# Mutating a minibinder against a bacterial DUF3124 protein

The starting design was a helical minibinder of 93 residues that could not be placed with any certainty on its target, a bacterial DUF3124 domain-containing protein. All structures and outcomes described here were computed, and none was measured in an assay.

Target sequence: MFVFTIFLCITSDYAFSEVSLRKEQTVYVPAYPHVFMGPRGTVFDLTITLIVRNTDLKKPITVTSVEYYDTGGKLAKKFLASPLKLNPMASTHILITEKDSSGGIGANFIVRWKAETEVNAPIIESVMIGGRSGQGISFIGVGQEIKE

Starting binder sequence: SEAEALAELKAAGKELNAAAEKINASGGTEEAIKKFIADIKALRKRLAAILKKLPGDPDDLVDFSEPDFDDPNEVNQWAQFAASDLESYFEKQ

The predicted pose of the binder on its target:
Amino acid sequence: MFVFTIFLCITSDYAFSEVSLRKEQTVYVPAYPHVFMGPRGTVFDLTITLIVRNTDLKKPITVTSVEYYDTGGKLAKKFLASPLKLNPMASTHILITEKDSSGGIGANFIVRWKAETEVNAPIIESVMIGGRSGQGISFIGVGQEIKE
Amino acid sequence: SEAEALAELKAAGKELNAAAEKINASGGTEEAIKKFIADIKALRKRLAAILKKLPGDPDDLVDFSEPDFDDPNEVNQWAQFAASDLESYFEKQ
Repeated sequence: MFVFTIFLCITSDYAFSEVSLRKEQTVYVPAYPHVFMGPRGTVFDLTITLIVRNTDLKKPITVTSVEYYDTGGKLAKKFLASPLKLNPMASTHILITEKDSSGGIGANFIVRWKAETEVNAPIIESVMIGGRSGQGISFIGVGQEIKE
Repeated sequence: SEAEALAELKAAGKELNAAAEKINASGGTEEAIKKFIADIKALRKRLAAILKKLPGDPDDLVDFSEPDFDDPNEVNQWAQFAASDLESYFEKQ
């Protein structure tokens, strides 16, 4: 008779989440103004929503730049005329419509933000949505912190 | 004439791009933002007049929805997309 049940509970208790506190970040976000679909790889255009969510319950952040680069790494657009303050739990978005052809499949955003003190890092993602004639696609481009 | 309206449209598109580049380089000072908003208001009036001279649906050339002029970032986003749409139109000619 063996006692195997007791040790399974111990291993689950040391798993923990790490709070991502930052005073600033530069964040790369993939962007897909289109993908390829079907047996011939036909272009399927997508609408892109970039969203920045201040996840901190108490402290504001300031989004200092949002840049959009094409597949070749060339700056296509800069979206902020001035820094944008996001109050606690606030969010902001930038829409790239299907009409916009400046990006290409390897397009991306670079988002920069700062705060006065350390805060919970914002969630920064792109949402791609497309649909035609009873077909639909949706997926998320997850932001990745990078070093400048 | 249509040819004159197309030339004016191309020039207005270049001015939109120049205004967007200038505000993006400015650091977002209050003075620069005030001038940018005024310049975009004037450019939108010119564009509206030009687009009336052209055949077809003006929305095929540029999304002319009005941005919130109390929001400089929304105005800049509109200007960026409008300049890009006009540039793409003339590249396809």

Each step mutated the parent sequence, meaning the best binder design up to that point.

## Gln80 to Ser

When Gln80 to Ser was introduced in the binder's third helix, the predicted complex was weaker. Neither version had a reliable pose, so contacts could not explain the decline. The parent sequence kept Gln80.

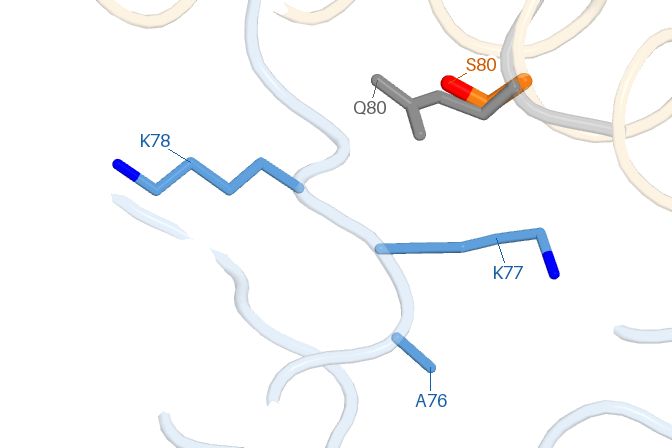
Gln80 to Ser, with the old side chain in gray, the new one in orange, and target Ala76, Lys77 and Lys78 in blue. In every panel, a dashed line is a polar contact in that particular model; the text goes by what most predictions agree on, which may be fewer bonds.

## Phe81 to Asn and Ser84 to Ala

Owing to Phe81 to Asn and Ser84 to Ala, the modelled complex strengthened. The third helix now had a defined placement, with Asn81 grazing target Leu95 and Thr97, and Ala84 resting against target Asp100. Neither mutation could be credited alone, and both entered the parent sequence.

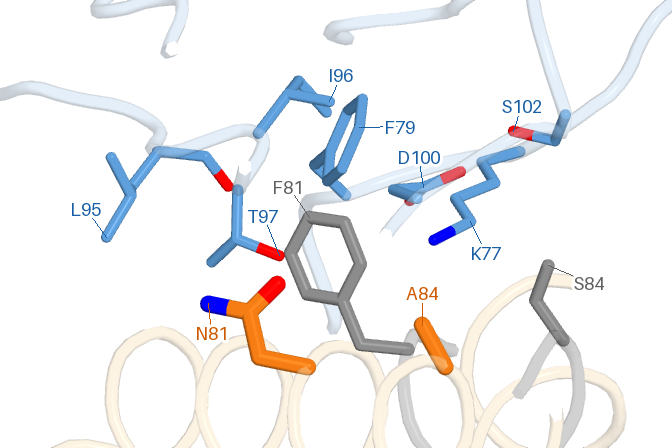
Phe81 to Asn and Ser84 to Ala, with target residues including Leu95, Thr97 and Asp100.

## Gln77 to Asn

The takeaway for Gln77 to Asn was that predicted binding improved greatly. In the third helix, glutamine had leaned on target Ile94. Asparagine kept that contact, packed against target Leu95 and hydrogen-bonded to its backbone. Shortening the side chain by one methylene probably set the amide at a suitable distance from this target strand. The mutation was carried forward.

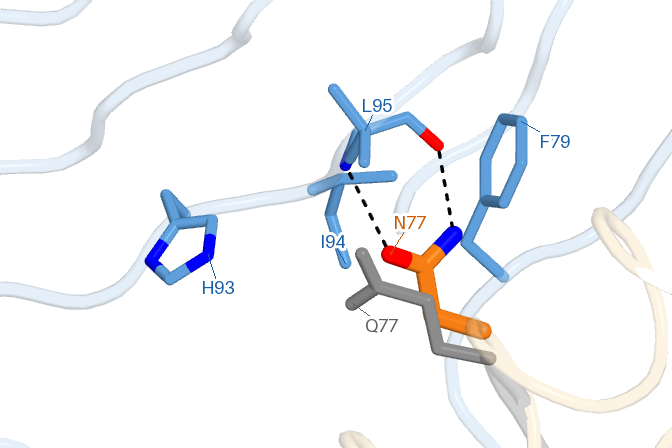
Gln77 to Asn, with target Phe79, His93, Ile94 and Leu95.

## Asn76 to Leu

Through Asn76 to Leu, the binder's predicted affinity rose. This third-helix asparagine had bonded to the backbone of target Phe79 and touched target Ala81. Leucine gave up the hydrogen bond but lay against target Phe79, Leu80 and Ala81, a nonpolar loop segment that plausibly suited a hydrocarbon side chain.

Farther along the helix, Asn81 gained a hydrogen bond to the backbone of target Thr97, and binder Ser88 met target Lys99. Leu76 joined the parent sequence.

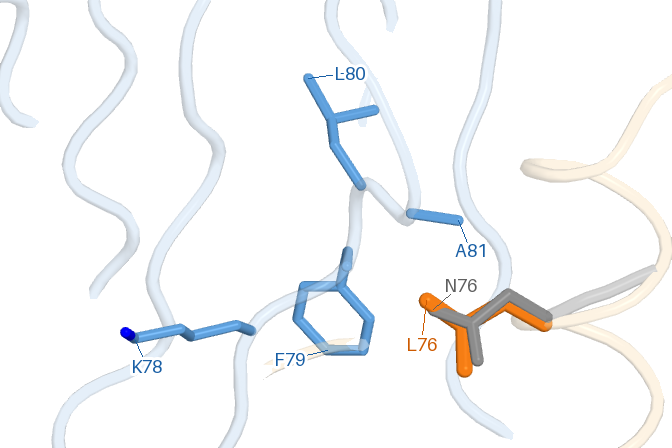
Asn76 to Leu, with target Lys78, Phe79, Leu80 and Ala81.

## Ser1 to Gly

When Ser1 to Gly was introduced, the predicted complex was essentially no different. Neither residue made lasting contact with the target from the binder's N-terminal loop, and the mutation was not kept.

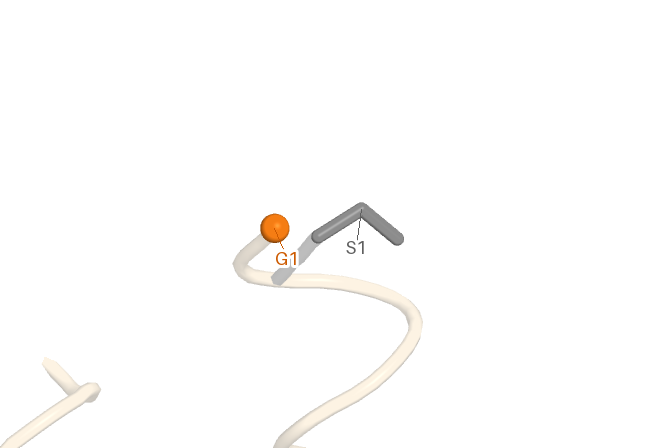
Ser1 to Gly, with no target residue near enough to be drawn.

## Asp60 to Ala and Leu76 to Tyr

Owing to Asp60 to Ala and Leu76 to Tyr, the modelled complex weakened sharply. Asp60, in a binder loop, had only brushed target Lys99, whereas Leu76 had covered target Phe79 to Ala81. The mutant had no dependable pose. Tyrosine may have been too bulky for that patch, although an effect of Ala60 could not be excluded. Both were discarded.

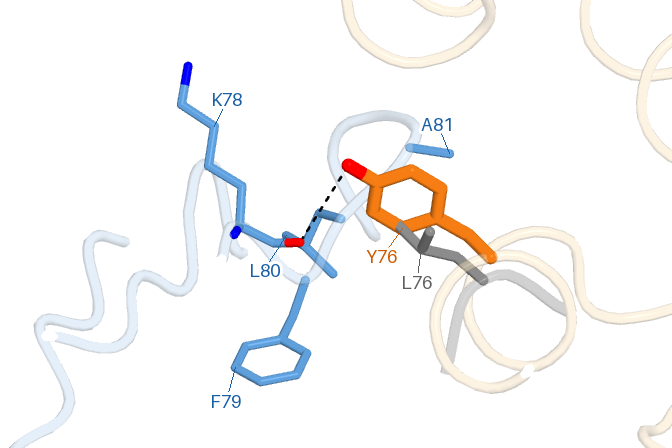
Leu76 to Tyr, with target Lys78, Phe79, Leu80 and Ala81.

## Glu30 to Pro and Gln80 to Tyr

For Glu30 to Pro and Gln80 to Tyr, the finding was that predicted binding held steady. Position 30, in the second helix, had no persistent target contact before or after. Tyr80 preserved glutamine's hydrogen bond to the backbone of target Lys78 and its contact with target Phe79, and added packing against target Lys77 and Lys78. Binder Asp85, however, stopped packing against target Thr97, perhaps offsetting the gain. The parent sequence was unchanged.

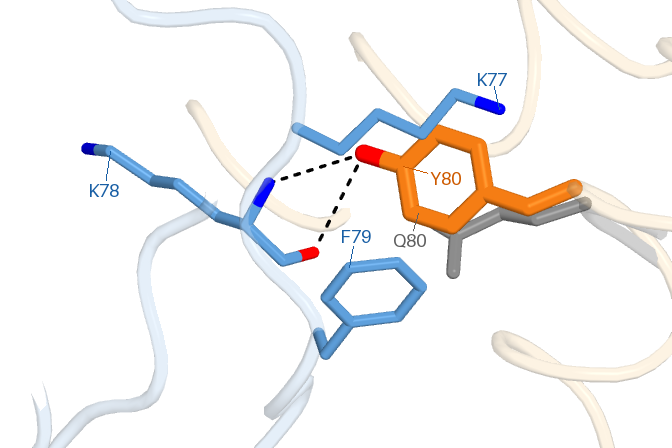
Gln80 to Tyr, with target Lys77, Lys78 and Phe79.

## Asn81 to Ser and Asp85 to Lys

The binder was modified through Asn81 to Ser and Asp85 to Lys, and its expected affinity fell steeply. Asn81 had bonded to the backbone of target Leu95 and Thr97. Asp85, a helical turn away, had bonded to target Thr97 and lain against target Lys99. The mutant could not be placed reliably. Serine may have been too short to bridge the backbone groups, or the new lysine may have repelled target Lys99. Neither was retained.

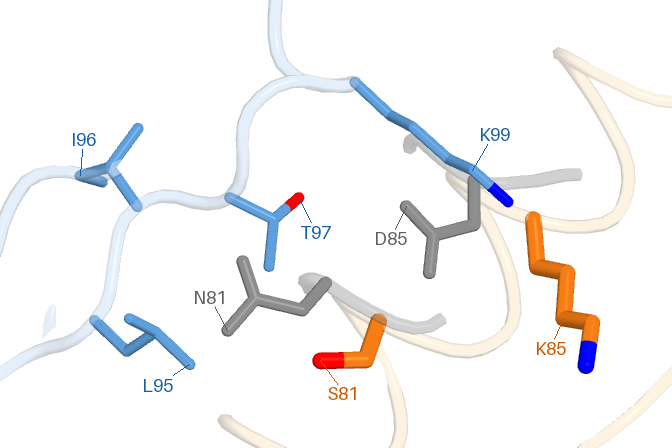
Asn81 to Ser and Asp85 to Lys, with target Leu95, Ile96, Thr97 and Lys99.

## Pro72 to Ile

When Pro72 to Ile was introduced, the predicted complex was much weaker. Proline, early in the third helix, had skimmed target Ala81 and Ser82. Isoleucine packed against that alanine, but binder Asn81 lost its bond to the backbone of target Thr97, and binder Asp85 and Ser88 lost their packing against target Thr97 and Lys99, respectively. Proline, which was kept, may therefore have helped to orient the whole helix.

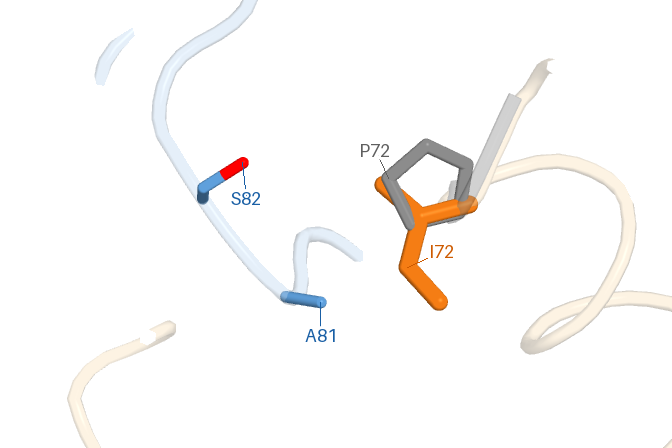
Pro72 to Ile, with target Ala81 and Ser82.

## Asn73 to Tyr and Gln80 to Asn

Owing to Asn73 to Tyr and Gln80 to Asn, the computed complex weakened greatly. From the third helix, Asn73 had touched target Leu80 and bonded to the backbone of target Ala81 and Ser82, while Gln80 had reached the backbone of target Lys78. No credible pose remained. A large ring at 73 or a shorter amide at 80 could have disrupted these bonds, and the pair was dropped.

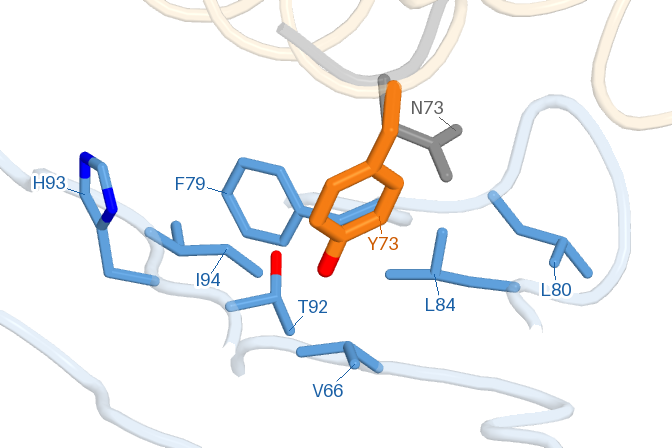
Asn73 to Tyr, with target residues including Phe79, Leu80, Leu84 and Ile94.

## Asn81 to Asp and Asp85 to Ser

The upshot of Asn81 to Asp and Asp85 to Ser was that predicted binding deteriorated severely. Asp81 still bonded to target Thr97, but no longer to the backbone of target Leu95, and its negative charge sat near target Asp100. Ser85 touched target Lys99 but lacked aspartate's bond to target Thr97.

Elsewhere, binder Gln80 met target Lys77, and binder Asp59 and Ser88 gained hydrogen bonds to target Lys99, the serine losing its packing there. Charge repulsion and the loss of the amide's hydrogen-bond donor may have outweighed these additions. The parent sequence stood.

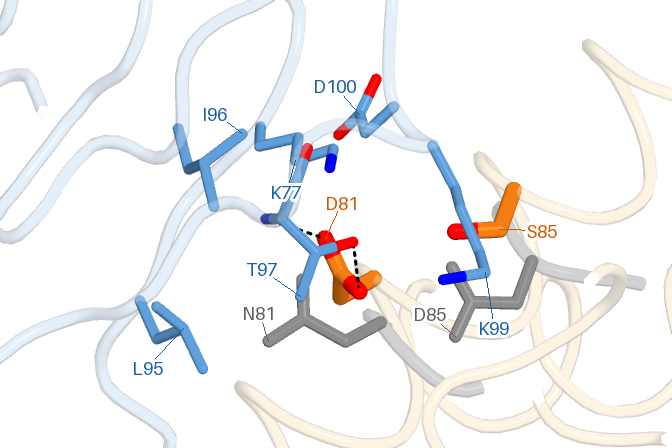
Asn81 to Asp and Asp85 to Ser, with target residues including Leu95, Thr97, Lys99 and Asp100.

## Asn24 to Leu

Asn24 to Leu modified the binder's first helix, and predicted affinity held steady. Leucine packed against target Lys78 as asparagine had, but could not reproduce the hydrogen bond to its backbone. That bond apparently mattered little, or nonpolar contact made up for it. The mutation was not adopted.

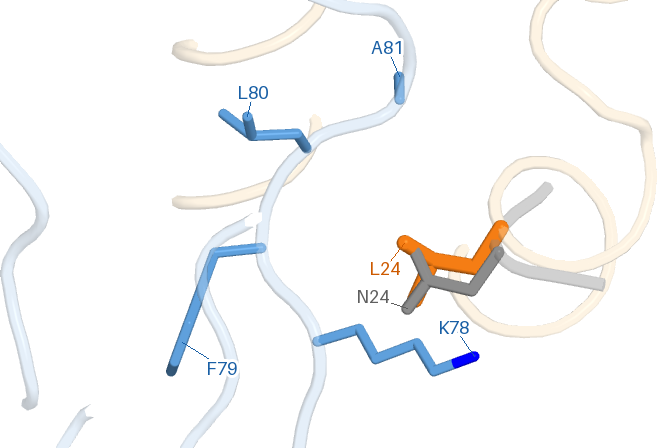
Asn24 to Leu, with target Lys78, Phe79, Leu80 and Ala81.

## Ile33 to Glu and Asn77 to Glu

When Ile33 to Glu and Asn77 to Glu were introduced, the modelled complex was far weaker. In the second helix, Glu33 turned a glancing contact with target Ser82 into a hydrogen bond. Glu77, however, lost hold of target Ile94 and Leu95. Binder Gln80 also stopped packing against target Phe79, and binder Asn81 lost its bonds to the target backbone. A longer, charged side chain with no donor probably suited the strand poorly, although Glu77 was not tested alone. Both were set aside.

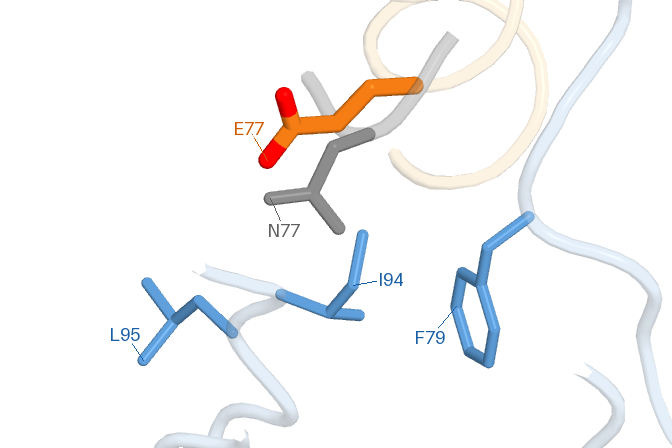
Asn77 to Glu, with target Phe79, Ile94 and Leu95.

## Leu76 to Val and Asp85 to Gly

Owing to Leu76 to Val and Asp85 to Gly, the predicted complex weakened. The shorter valine reached target Phe79 and Ala81 but missed Leu80, while glycine left target Thr97 and scarcely met target Lys99. Binder Asn24 gained a bond to the backbone of target Ala81, but binder Asn81 lost its bond to that of target Thr97. Either truncation could have been responsible, and neither was kept.

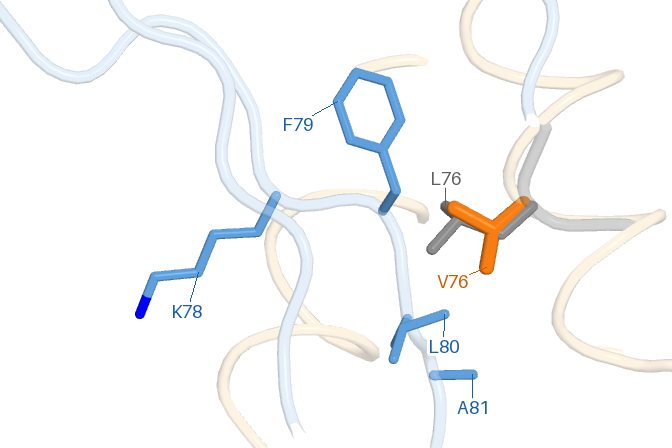
Leu76 to Val, with target Lys78, Phe79, Leu80 and Ala81.

## Asn73 to Gln and Asn81 to Thr

The takeaway for Asn73 to Gln and Asn81 to Thr was that computed binding deteriorated sharply. Both asparagines had bonded to the target backbone, and without them the pose became uncertain. The replacements were also polar, which suggested that length and shape mattered at one or both sites. The parent sequence kept its asparagines.

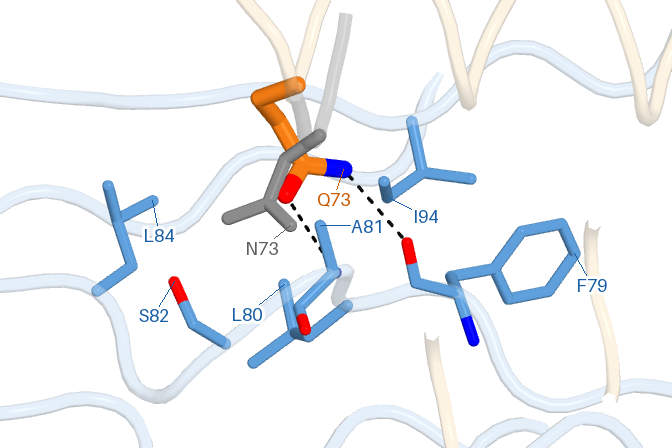
Asn73 to Gln, with target residues including Leu80, Ala81 and Ser82.

## Gln80 to Tyr

With the binder modified through Gln80 to Tyr alone, predicted affinity stayed about level. Tyrosine retained the bond to the backbone of target Lys78 and the contact with target Phe79, and also reached target Lys77. Binder Asp85 again lost its packing against target Thr97, so that trade did not depend on Glu30 to Pro. Gln80 remained.

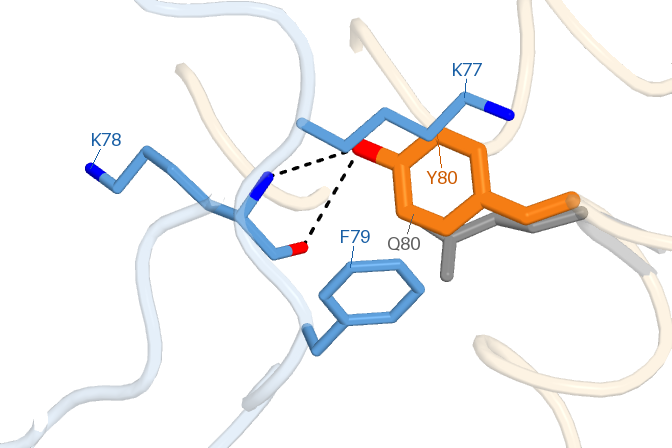
Gln80 to Tyr, beside target Lys77, Lys78 and Phe79.

## The final design

The best design carried Asn76 to Leu, Gln77 to Asn, Phe81 to Asn and Ser84 to Ala. Its predicted binding was far better than that of the starting design, and its interface was modelled with confidence.

Final binder sequence: SEAEALAELKAAGKELNAAAEKINASGGTEEAIKKFIADIKALRKRLAAILKKLPGDPDDLVDFSEPDFDDPNEVLNWAQNAAADLESYFEKQ

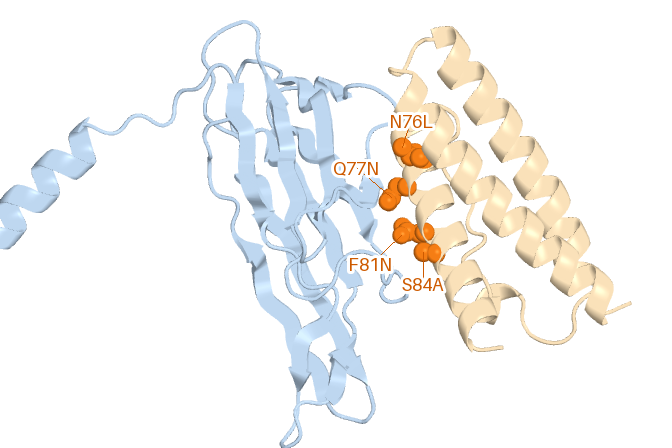
The whole final complex, with the target in pale blue, the binder in pale orange and the side chains that differ from the start as orange spheres.

## What the target wanted from a binder

The predictions favored a helix that offered side-chain amides to the target's backbone. Binder Asn73 bonded to target Ala81 and Ser82, binder Asn77 to target Leu95, and binder Asn81 to target Leu95 and Thr97. The case for asparagine was clearest at 77, since 73 and 81 were only changed alongside other positions.

Among these amides, the models preferred leucine at binder position 76 to cover target Phe79, Leu80 and Ala81. Position 80 accepted glutamine or tyrosine, both long enough to reach the backbone of target Lys78. Binder Ala84, Asp85 and Ser88 met the target loop from Thr97 to Asp100, while binder Ile23 and Asn24 added contacts from the first helix.

The predictions argued against serine at binder position 80 and against exchanging Pro72 for isoleucine. On the less certain evidence of paired mutations, they also disfavored replacing the asparagines at 73, 77 and 81, especially with acids at the latter two, putting tyrosine or valine at 76, and giving up Asp85.